Substitutions in a minibinder against a Microbacterium HtaA domain-containing protein

The target is an HtaA domain-containing protein from Microbacterium.

Target sequence: MSGRLVLEWGVRDTLLQYLERSADFEAQVRDGAVYRAGRGIELPLARHADGTLRATGSVVLRAHGGALTVPLVGVVLDGAALWIDDPVDGPGARMPLVTLAEPVREEAPERGGGVVRYRTALAAQADVLFMYNYVPGAPFAPLFVREEG

Starting binder, the first template: DEEEEEEEEEEEEEEEEEEEEDEDDEEYLKKKAKRLLKRIERRIKKKIKNKKKRDKYLERLKKGQTLEFLYYLIFLFRDNEELEKELEEQ

Predicted starting complex, target first:
């Protein structure tokens, strides 16, 4: 039996650095999720019967009185994208946040598992979350799915 | 190729309009942020076809307008330029 799966993602380094300097920045974490200053988020993942990986916790990044809200809630990885619950259409609707591409498997034999790294790019539907100041397809941080020993 | 080129012409005129300063760096930045806000508002109205969803994002944009938020918009605009440079290097 492999160890637990964890999503690790830096979102975008320059954005996190900027937000971490904001006086009202908050990273609201739930149910085993972790936010690490300067590094990004960690979400425990579970394999679902439909073949997707689903987060059991959440992270909501907030600043500027809530005008910036990046809700990493209801996260699902389907191999092609990271999906979140749509913050405007409410519960039960999902939208892609970033696309995933170019998976590279790396072994971690000392830990009894491995890691898969993806390139990420902003999904077209998510550009409004950043006030259209990032273009669709813009590179975001590499995303890792790590198996913990 | 070329519908975007009309915006280039307007960009040049906007830059020259900003030449007259009275050492009001803050006023210059506020003007730039107002232009970014108007562009964001236009994009929301153009790209989001569902009226309720469009109105929600417009309301969020209006409620977030503090000086800190305006500087955030300038940061995002500049950071996107850095993203484009990264794409060309990859």
């Amino acid at each position: 039996m492999s160890g637990r799966l964890v999503l690790e993602w830096g979102v975008r380094d320059t954005l996190l650095q900027y937000l971490e300097r904001s006086a009202d920045f908050e990273a609201q974490v739930r149910d085993g999720a972790v936010y690490r200053a300067g590094r990004g988020i960690e979400l425990p993942l579970a394999r679902h019967a439909d073949g997707t990986l689903r987060a059991t916790g959440s992270v909501v990044l907030r600043a500027h009185g809530g005008a910036l809200t990046v809700p990493l809630v209801g996260v699902v990885l389907d191999g092609a994208a990271l999906w979140i619950d749509d913050p405007v259409d409410g519960p039960g609707a999902r939208m892609p946040l970033v696309t995933l591409a170019e998976p590279v498997r790396e072994e971690a034999p000392e830990r009894g598992g491995g890691v898969v790294r993806y390139r990420t790019a902003l999904a077209a539907q998510a550009d409004v979350l950043f006030m259209y100041n990032y273009v669709p397809g813009a590179p975001f941080a590499p995303l890792f799915v790590r198996e913990e020993g | 190729d070329e519908e975007e080129e009309e915006e280039e012409e307007e960009e040049e005129e906007e830059e020259e309009e900003e030449e007259e300063e009275d050492e009001d760096d803050e006023e210059y930045l506020k003007k730039k942020a107002k232009r970014l806000l108007k562009r964001i508002e236009r994009r929301i109205k153009k790209k989001i076809k569902n009226k309720k969803k469009r109105d929600k994002y417009l309301e969020r944009l209006k409620k977030g307008q503090t000086l800190e938020f305006l500087y955030y918009l300038i940061f995002l605009f500049r950071d996107n330029e850095e993203l484009e440079k990264e794409l060309e290097e990859q």

All structures and effects on binding here are computed predictions, and none has been measured.

1. The binder takes lysine in place of Tyr71, which grazes target Tyr18, and methionine in place of Leu76, which rests on target Asn133 and Tyr134. The variant is predicted to be a worse binder than the template. Both positions keep their partners, but binder Arg43 loses its hydrogen bond to the target's Tyr132 backbone and binder Phe69 leaves target Met131, suggesting a wider shift in fit.

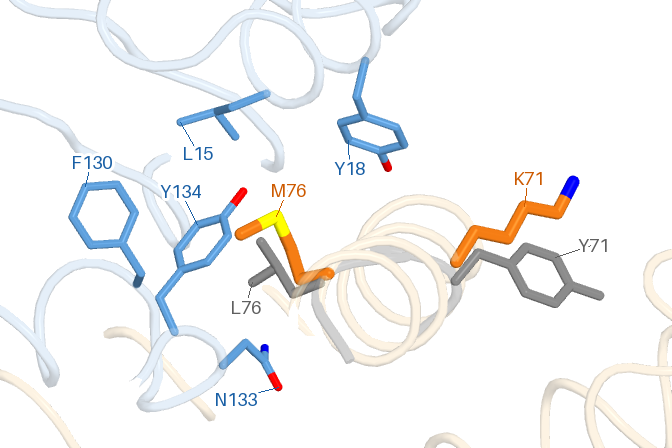
Methionine 76 and lysine 71 near target Tyr18, Asn133 and Tyr134, with old side chains gray, new ones orange and target residues blue. The close-ups each come from a single predicted structure, whose polar contacts are dashed; the text counts only contacts that most of the models share.

2. Glutamine goes in place of Ile40, which touches target Met131, and glutamate in place of Asp79, which forms a salt bridge with target Arg12 and hydrogen bonds with Thr14 and Tyr134. Placed in the template, the pair shifts predicted binding very unfavorably. No reliable pose emerges, so contacts cannot tell us which substitution is responsible.

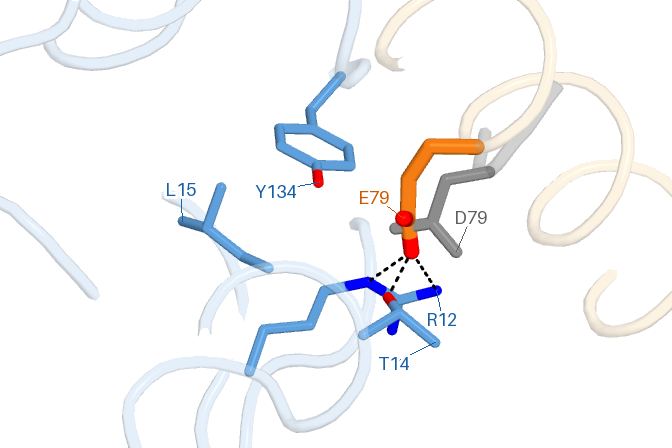
Glutamate in place of Asp79, near target Arg12, Thr14 and Tyr134.

3. Valine stands in place of Ile48, a loop residue brushing target Val128 and Tyr132, and aspartate in place of Phe75, which covers target Thr14, Leu15 and Tyr18. Here modelled binding worsens. Valine remains peripheral, while aspartate keeps only Tyr18. A charge probably suits this largely nonpolar patch poorly, though the two effects are not separated.

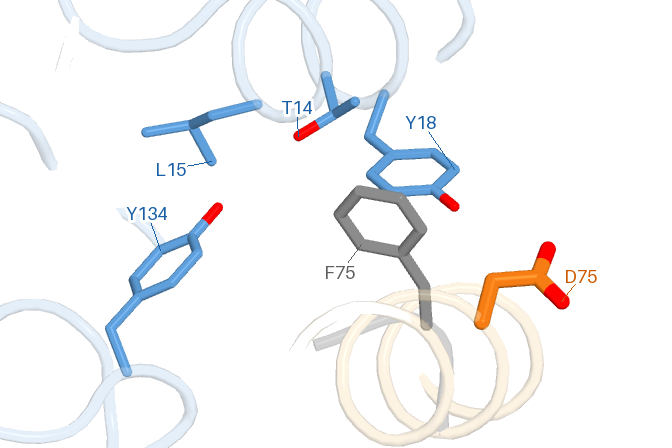
Aspartate in place of Phe75, near target Thr14, Leu15 and Tyr18.

4. This trial puts phenylalanine in place of Leu73, which lies against target Met131, and glutamate in place of Phe75, the ring over target Thr14, Leu15 and Tyr18. The result is expected to bind less well than the template. The new phenylalanine meets target Asn133, and the glutamate pairs with target Arg21. That salt bridge apparently cannot repay the lost nonpolar packing.

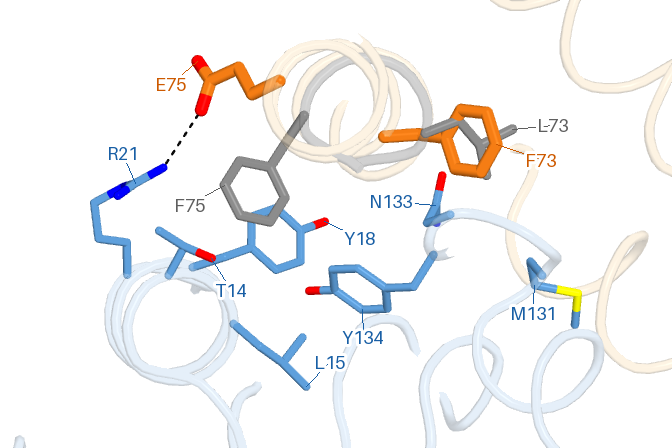
Phenylalanine 73 and glutamate 75 near target Tyr18, Arg21, Met131 and Asn133.

5. The only substitution is asparagine in place of Phe75, again facing target Thr14, Leu15 and Tyr18. It moves computed binding in an unfavorable direction. Asparagine just reaches Tyr18. Since a neutral amide also does poorly, loss of the large hydrophobic surface seems sufficient to hurt, even without a charge.

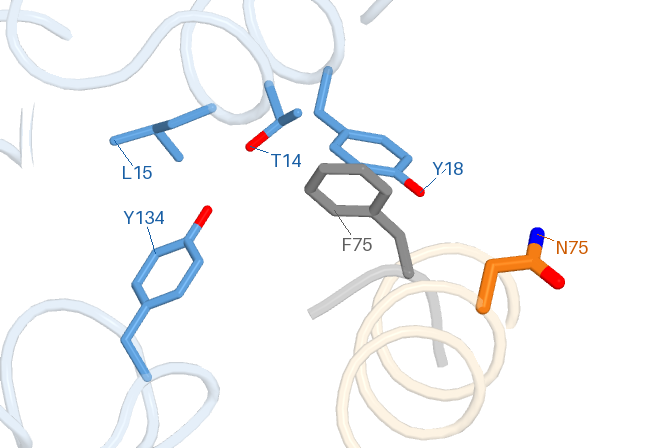
Asparagine in place of Phe75, near target Thr14, Leu15 and Tyr18.

6. Methionine in place of Leu76, the residue against target Asn133 and Tyr134, now comes alone. Predicted binding weakens. Methionine keeps both partners and adds target Leu15, but binder Phe69 and Leu73 come off target Met131. The longer side chain may reseat their shared helix, gaining one contact at the expense of others.

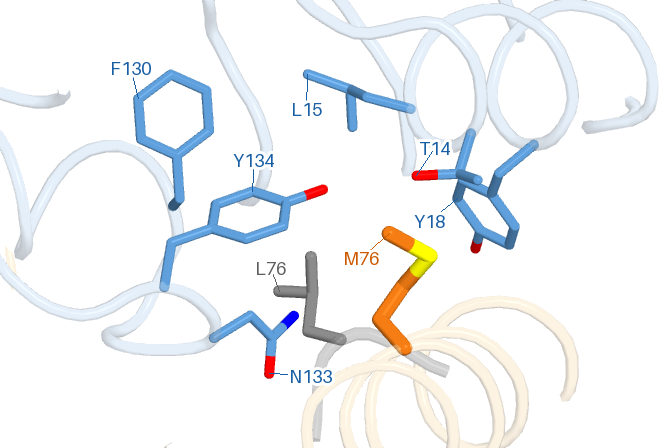
Methionine in place of Leu76, near target Leu15, Asn133 and Tyr134.

7. Aspartate goes in place of Arg43, which lies on target Tyr132 and bonds to its backbone, and isoleucine in place of Leu76, beside target Asn133 and Tyr134. This variant is modelled as a far worse binder than the template. Both positions still pack, but the backbone bond disappears, as does the salt bridge from binder Lys47 to target Asp127. The reversed charge, isoleucine's branching or both could be responsible.

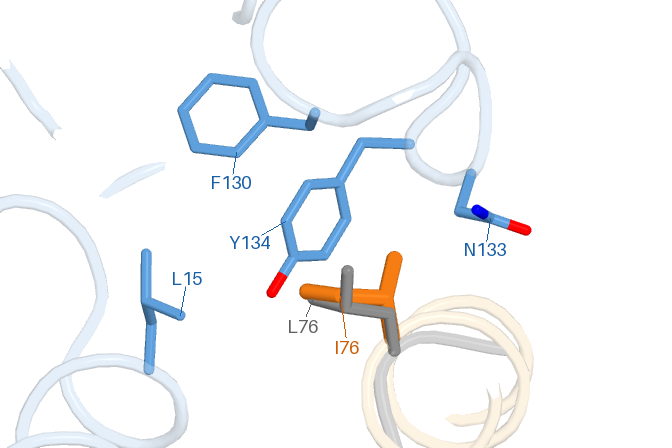
Isoleucine in place of Leu76, near target Asn133 and Tyr134.

8. The binder receives glutamine in place of Arg60, which skims target Gly66 and Ala67, and threonine in place of Tyr72, which contacts target Tyr18, His64 and Leu68. Together they shift predicted binding very favorably, and this design becomes the template. Glutamine hydrogen-bonds to the target's Ala67 backbone. Threonine retains the position's main-chain bond to target Tyr18 and adds side-chain bonds to Tyr18 and His64, while binder Lys63 settles on target Gly65. Shorter polar groups seem to fit these partners well, though neither substitution can be credited alone.

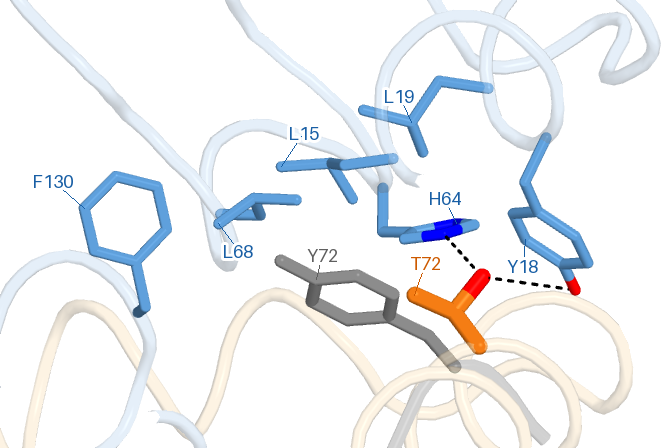
Threonine in place of Tyr72, near target Tyr18, His64 and Leu68.

9. Next comes isoleucine in place of Leu83, which touches target Arg12, Ala138 and Pro139. Computed binding improves, and the substitution joins the template. Isoleucine keeps Arg12 and Ala138 and exchanges Pro139 for target Tyr134. Branching nearer the backbone plausibly puts its bulk more snugly against the tyrosine.

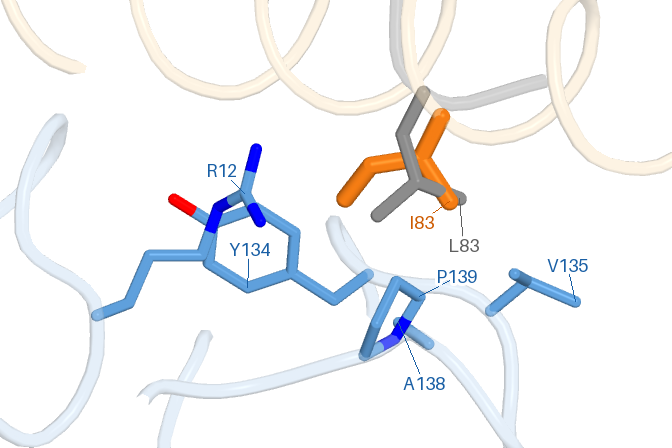
Isoleucine in place of Leu83, near target Arg12, Tyr134, Ala138 and Pro139.

10. Glycine stands in place of Ile44, which leans on target Tyr132. The variant is predicted to bind far less well than the template. Glycine hardly reaches the tyrosine, and binder Arg43 loses its bond there. Binder Tyr57 gains contact with Tyr132 but leaves target Val88 and Leu129. Removing the side chain probably opens a gap and may also loosen the helix.

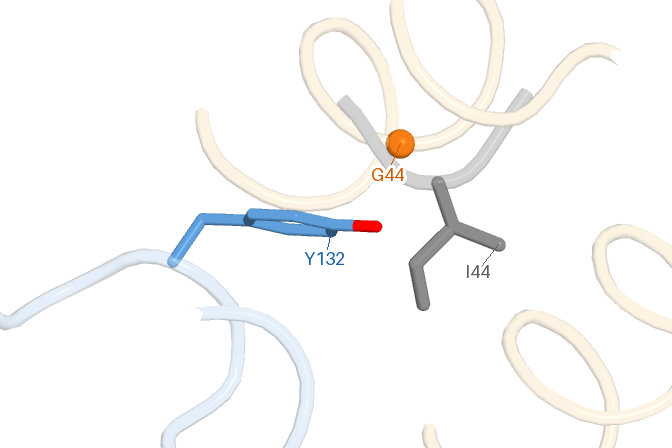
Glycine in place of Ile44, near target Tyr132.

11. Asparagine goes in place of Thr72, the hydrogen-bonding partner of target Tyr18 and His64. In the template, it shifts modelled binding sharply for the worse. Asparagine still touches Tyr18 but makes none of those bonds. Polarity alone seems insufficient here, and the placement of threonine's hydroxyl probably matters.

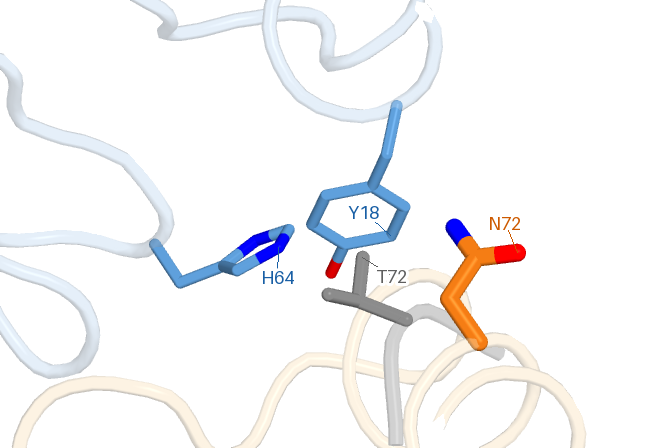
Asparagine in place of Thr72, near target Tyr18 and His64.

12. This trial combines methionine in place of Leu73, on target Met131, with valine in place of Leu76, on target Asn133 and Tyr134. Expected binding falls steeply. Methionine only brushes the target, valine contacts target Tyr18 instead, and binder Phe69 loses Met131. The two leucines' shapes may help seat this helix, but their contributions are not separated.

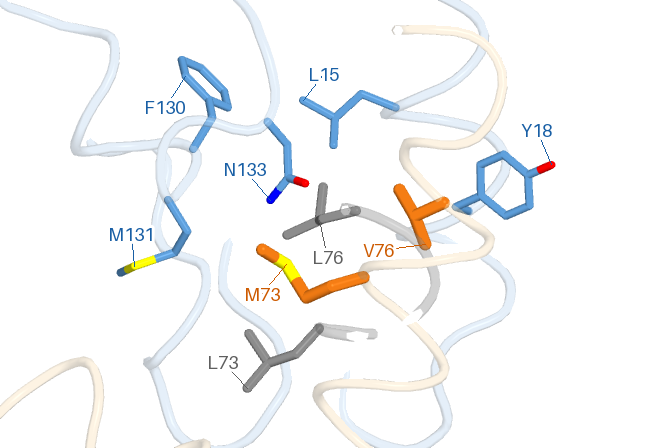
Methionine 73 and valine 76 near target Tyr18, Met131 and Asn133, with the old binder laid onto the new pose.

13. The binder takes valine in place of Lys63, which touches target Gly65, and tyrosine in place of Glu68, which contacts target His64 and hydrogen-bonds to Ser22 and the Ala23 backbone. This is a much worse predicted binder than the template. Valine finds no lasting partner, tyrosine engages only His64, and binder Gln60 releases target Ala67. Loss of these polar anchors probably explains the combined cost.

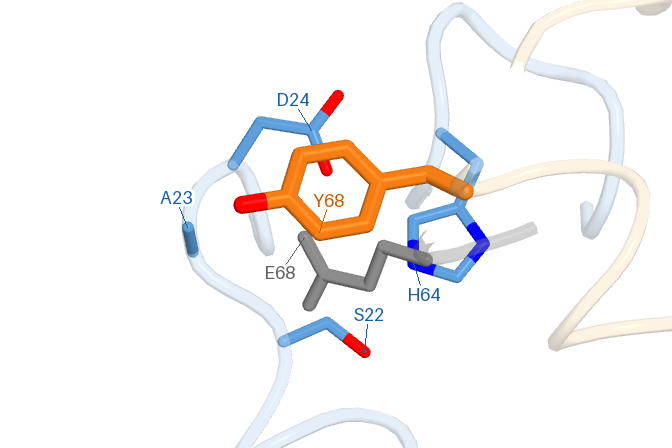
Tyrosine in place of Glu68, near target Ser22, Ala23 and His64.

14. Glycine goes in place of Phe75, over target Thr14, Leu15 and Tyr18, and glutamate in place of Asp79, bonded to target Arg12, Thr14 and Tyr134. The pair shifts computed binding very unfavorably. Glutamate preserves the salt bridge and the Thr14 bond but not the Tyr134 bond, while glycine offers only a main-chain bond to Tyr18. Earlier trials make the missing ring a likely cause, though the longer acid may contribute.

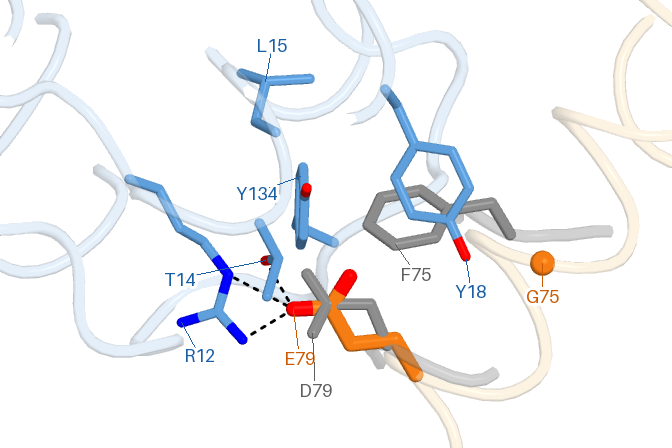
Glycine 75 and glutamate 79 near target Arg12, Thr14, Tyr18 and Tyr134.

15. Proline stands in place of Lys56, a helical residue against target Val88. Predicted binding worsens greatly. Proline still touches Val88, and binder Lys63 leaves target Gly65, which seems too little to explain the drop. Proline lacks the amide hydrogen a helix needs, so backbone strain is a plausible cause.

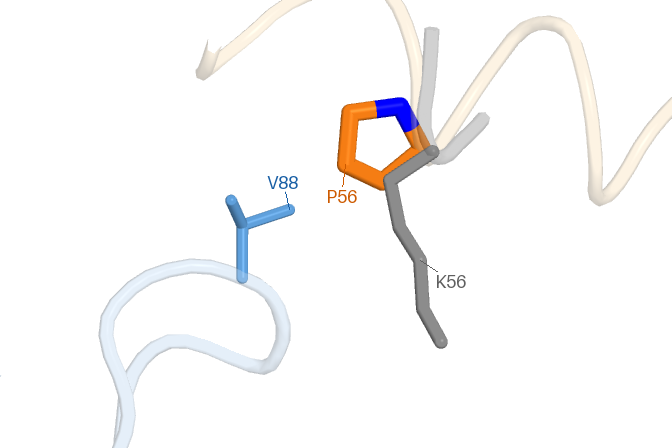
Proline in place of Lys56, near target Val88.

16. The binder receives tryptophan in place of Phe75, on target Thr14, Leu15 and Tyr18. The variant is expected to bind about as well as the template, which stays unchanged. Tryptophan covers the same patch, although binder Thr72 loses its main-chain bond to Tyr18 and binder Asp79 its bond to Thr14. The site appears to accept either aromatic ring.

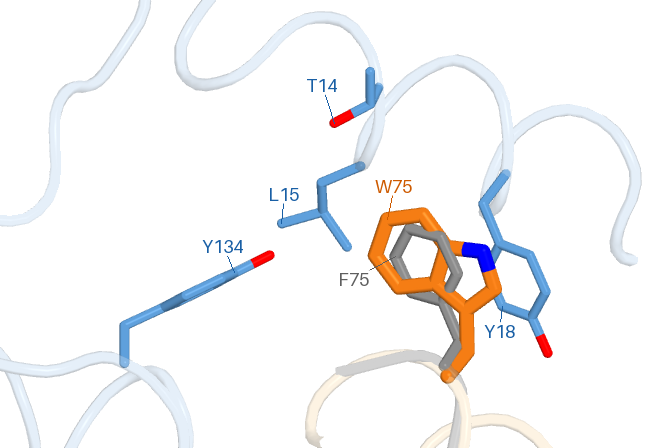
Tryptophan in place of Phe75, near target Thr14, Leu15 and Tyr18.

17. Tyrosine in place of Glu68, the partner of target Ser22, Ala23 and His64, accompanies serine in place of Asp79, the partner of target Arg12, Thr14 and Tyr134. Together they push modelled binding strongly downward. Tyrosine retains only His64, and serine scarcely reaches its neighbors. Each removes a carboxylate's network of bonds, so both may contribute.

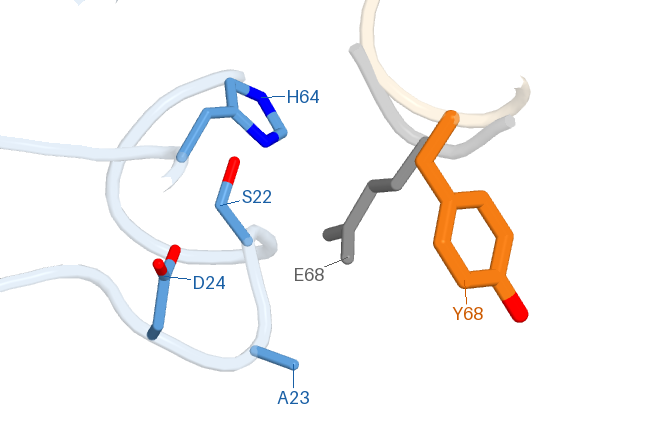
Tyrosine in place of Glu68, near target Ser22, Ala23 and His64.

18. Isoleucine goes in place of Leu76, against target Asn133 and Tyr134, and lysine in place of Leu87, which grazes target Val135. Computed binding declines. Isoleucine adds target Leu15 and lysine skims target Gly137, but binder Thr72 loses its hydrogen bonds to target Tyr18. Altered branching at 76 may disturb the preceding helical turn, although lysine's part is unresolved.

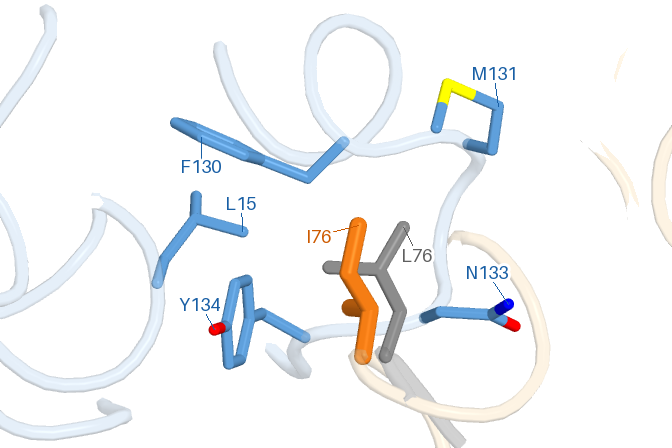
Isoleucine in place of Leu76, near target Leu15, Asn133 and Tyr134.

19. Lysine stands in place of Arg43, which lies along target Tyr132 and bonds to its backbone. The variant is predicted to be about as good a binder as the template, which keeps arginine. Lysine preserves the packing without the hydrogen bond, suggesting that a long, positive side chain is enough and the bond is dispensable.

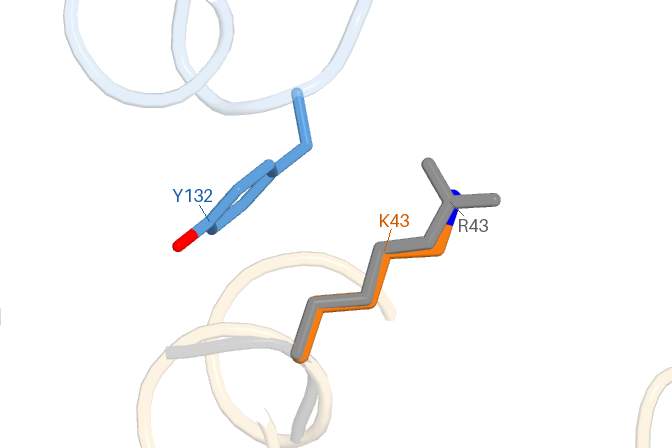
Lysine in place of Arg43, near target Tyr132.

The best design carries Gln60, Thr72 and Ile83, has a confidently modelled interface, and is predicted to bind far better than the starting binder.

Final sequence: DEEEEEEEEEEEEEEEEEEEEDEDDEEYLKKKAKRLLKRIERRIKKKIKNKKKRDKYLEQLKKGQTLEFLYTLIFLFRDNEEIEKELEEQ

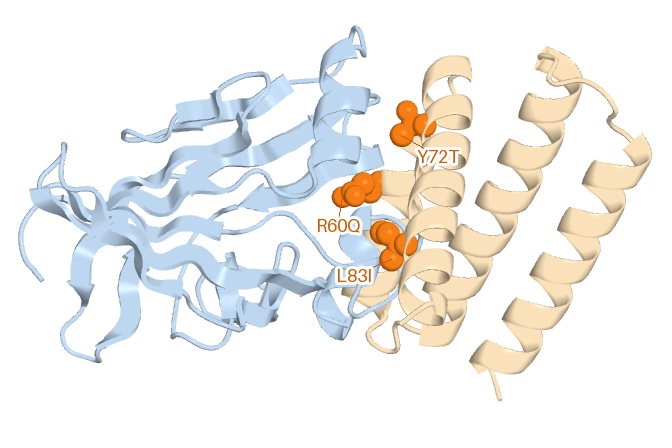
The whole final complex, with the target pale blue, the binder pale orange and side chains that differ from the start as orange spheres.

The predictions favor a binder whose fourth helix combines closely fitted hydrophobic residues with well-placed polar ones. That means an aromatic ring at 75 over target Thr14, Leu15 and Tyr18, leucine at 76 against target Asn133 and Tyr134, and isoleucine at 83 beside target Tyr134. Threonine suits 72, where it bonds to target Tyr18 and His64. Paired substitutions give less direct support to binder Gln60 at target Ala67, Glu68 at target Ser22 and Ala23, Leu73 at target Met131, and Asp79 at target Arg12. On the second helix, the predictions favor hydrophobic bulk at 44 and arginine or lysine at 43, both against target Tyr132.

They argue against small or polar residues at binder position 75, reshaping Leu76, asparagine at 72, glycine at 44 and proline at 56. An added contact seems to be worth little if it unseats the rest of the interface.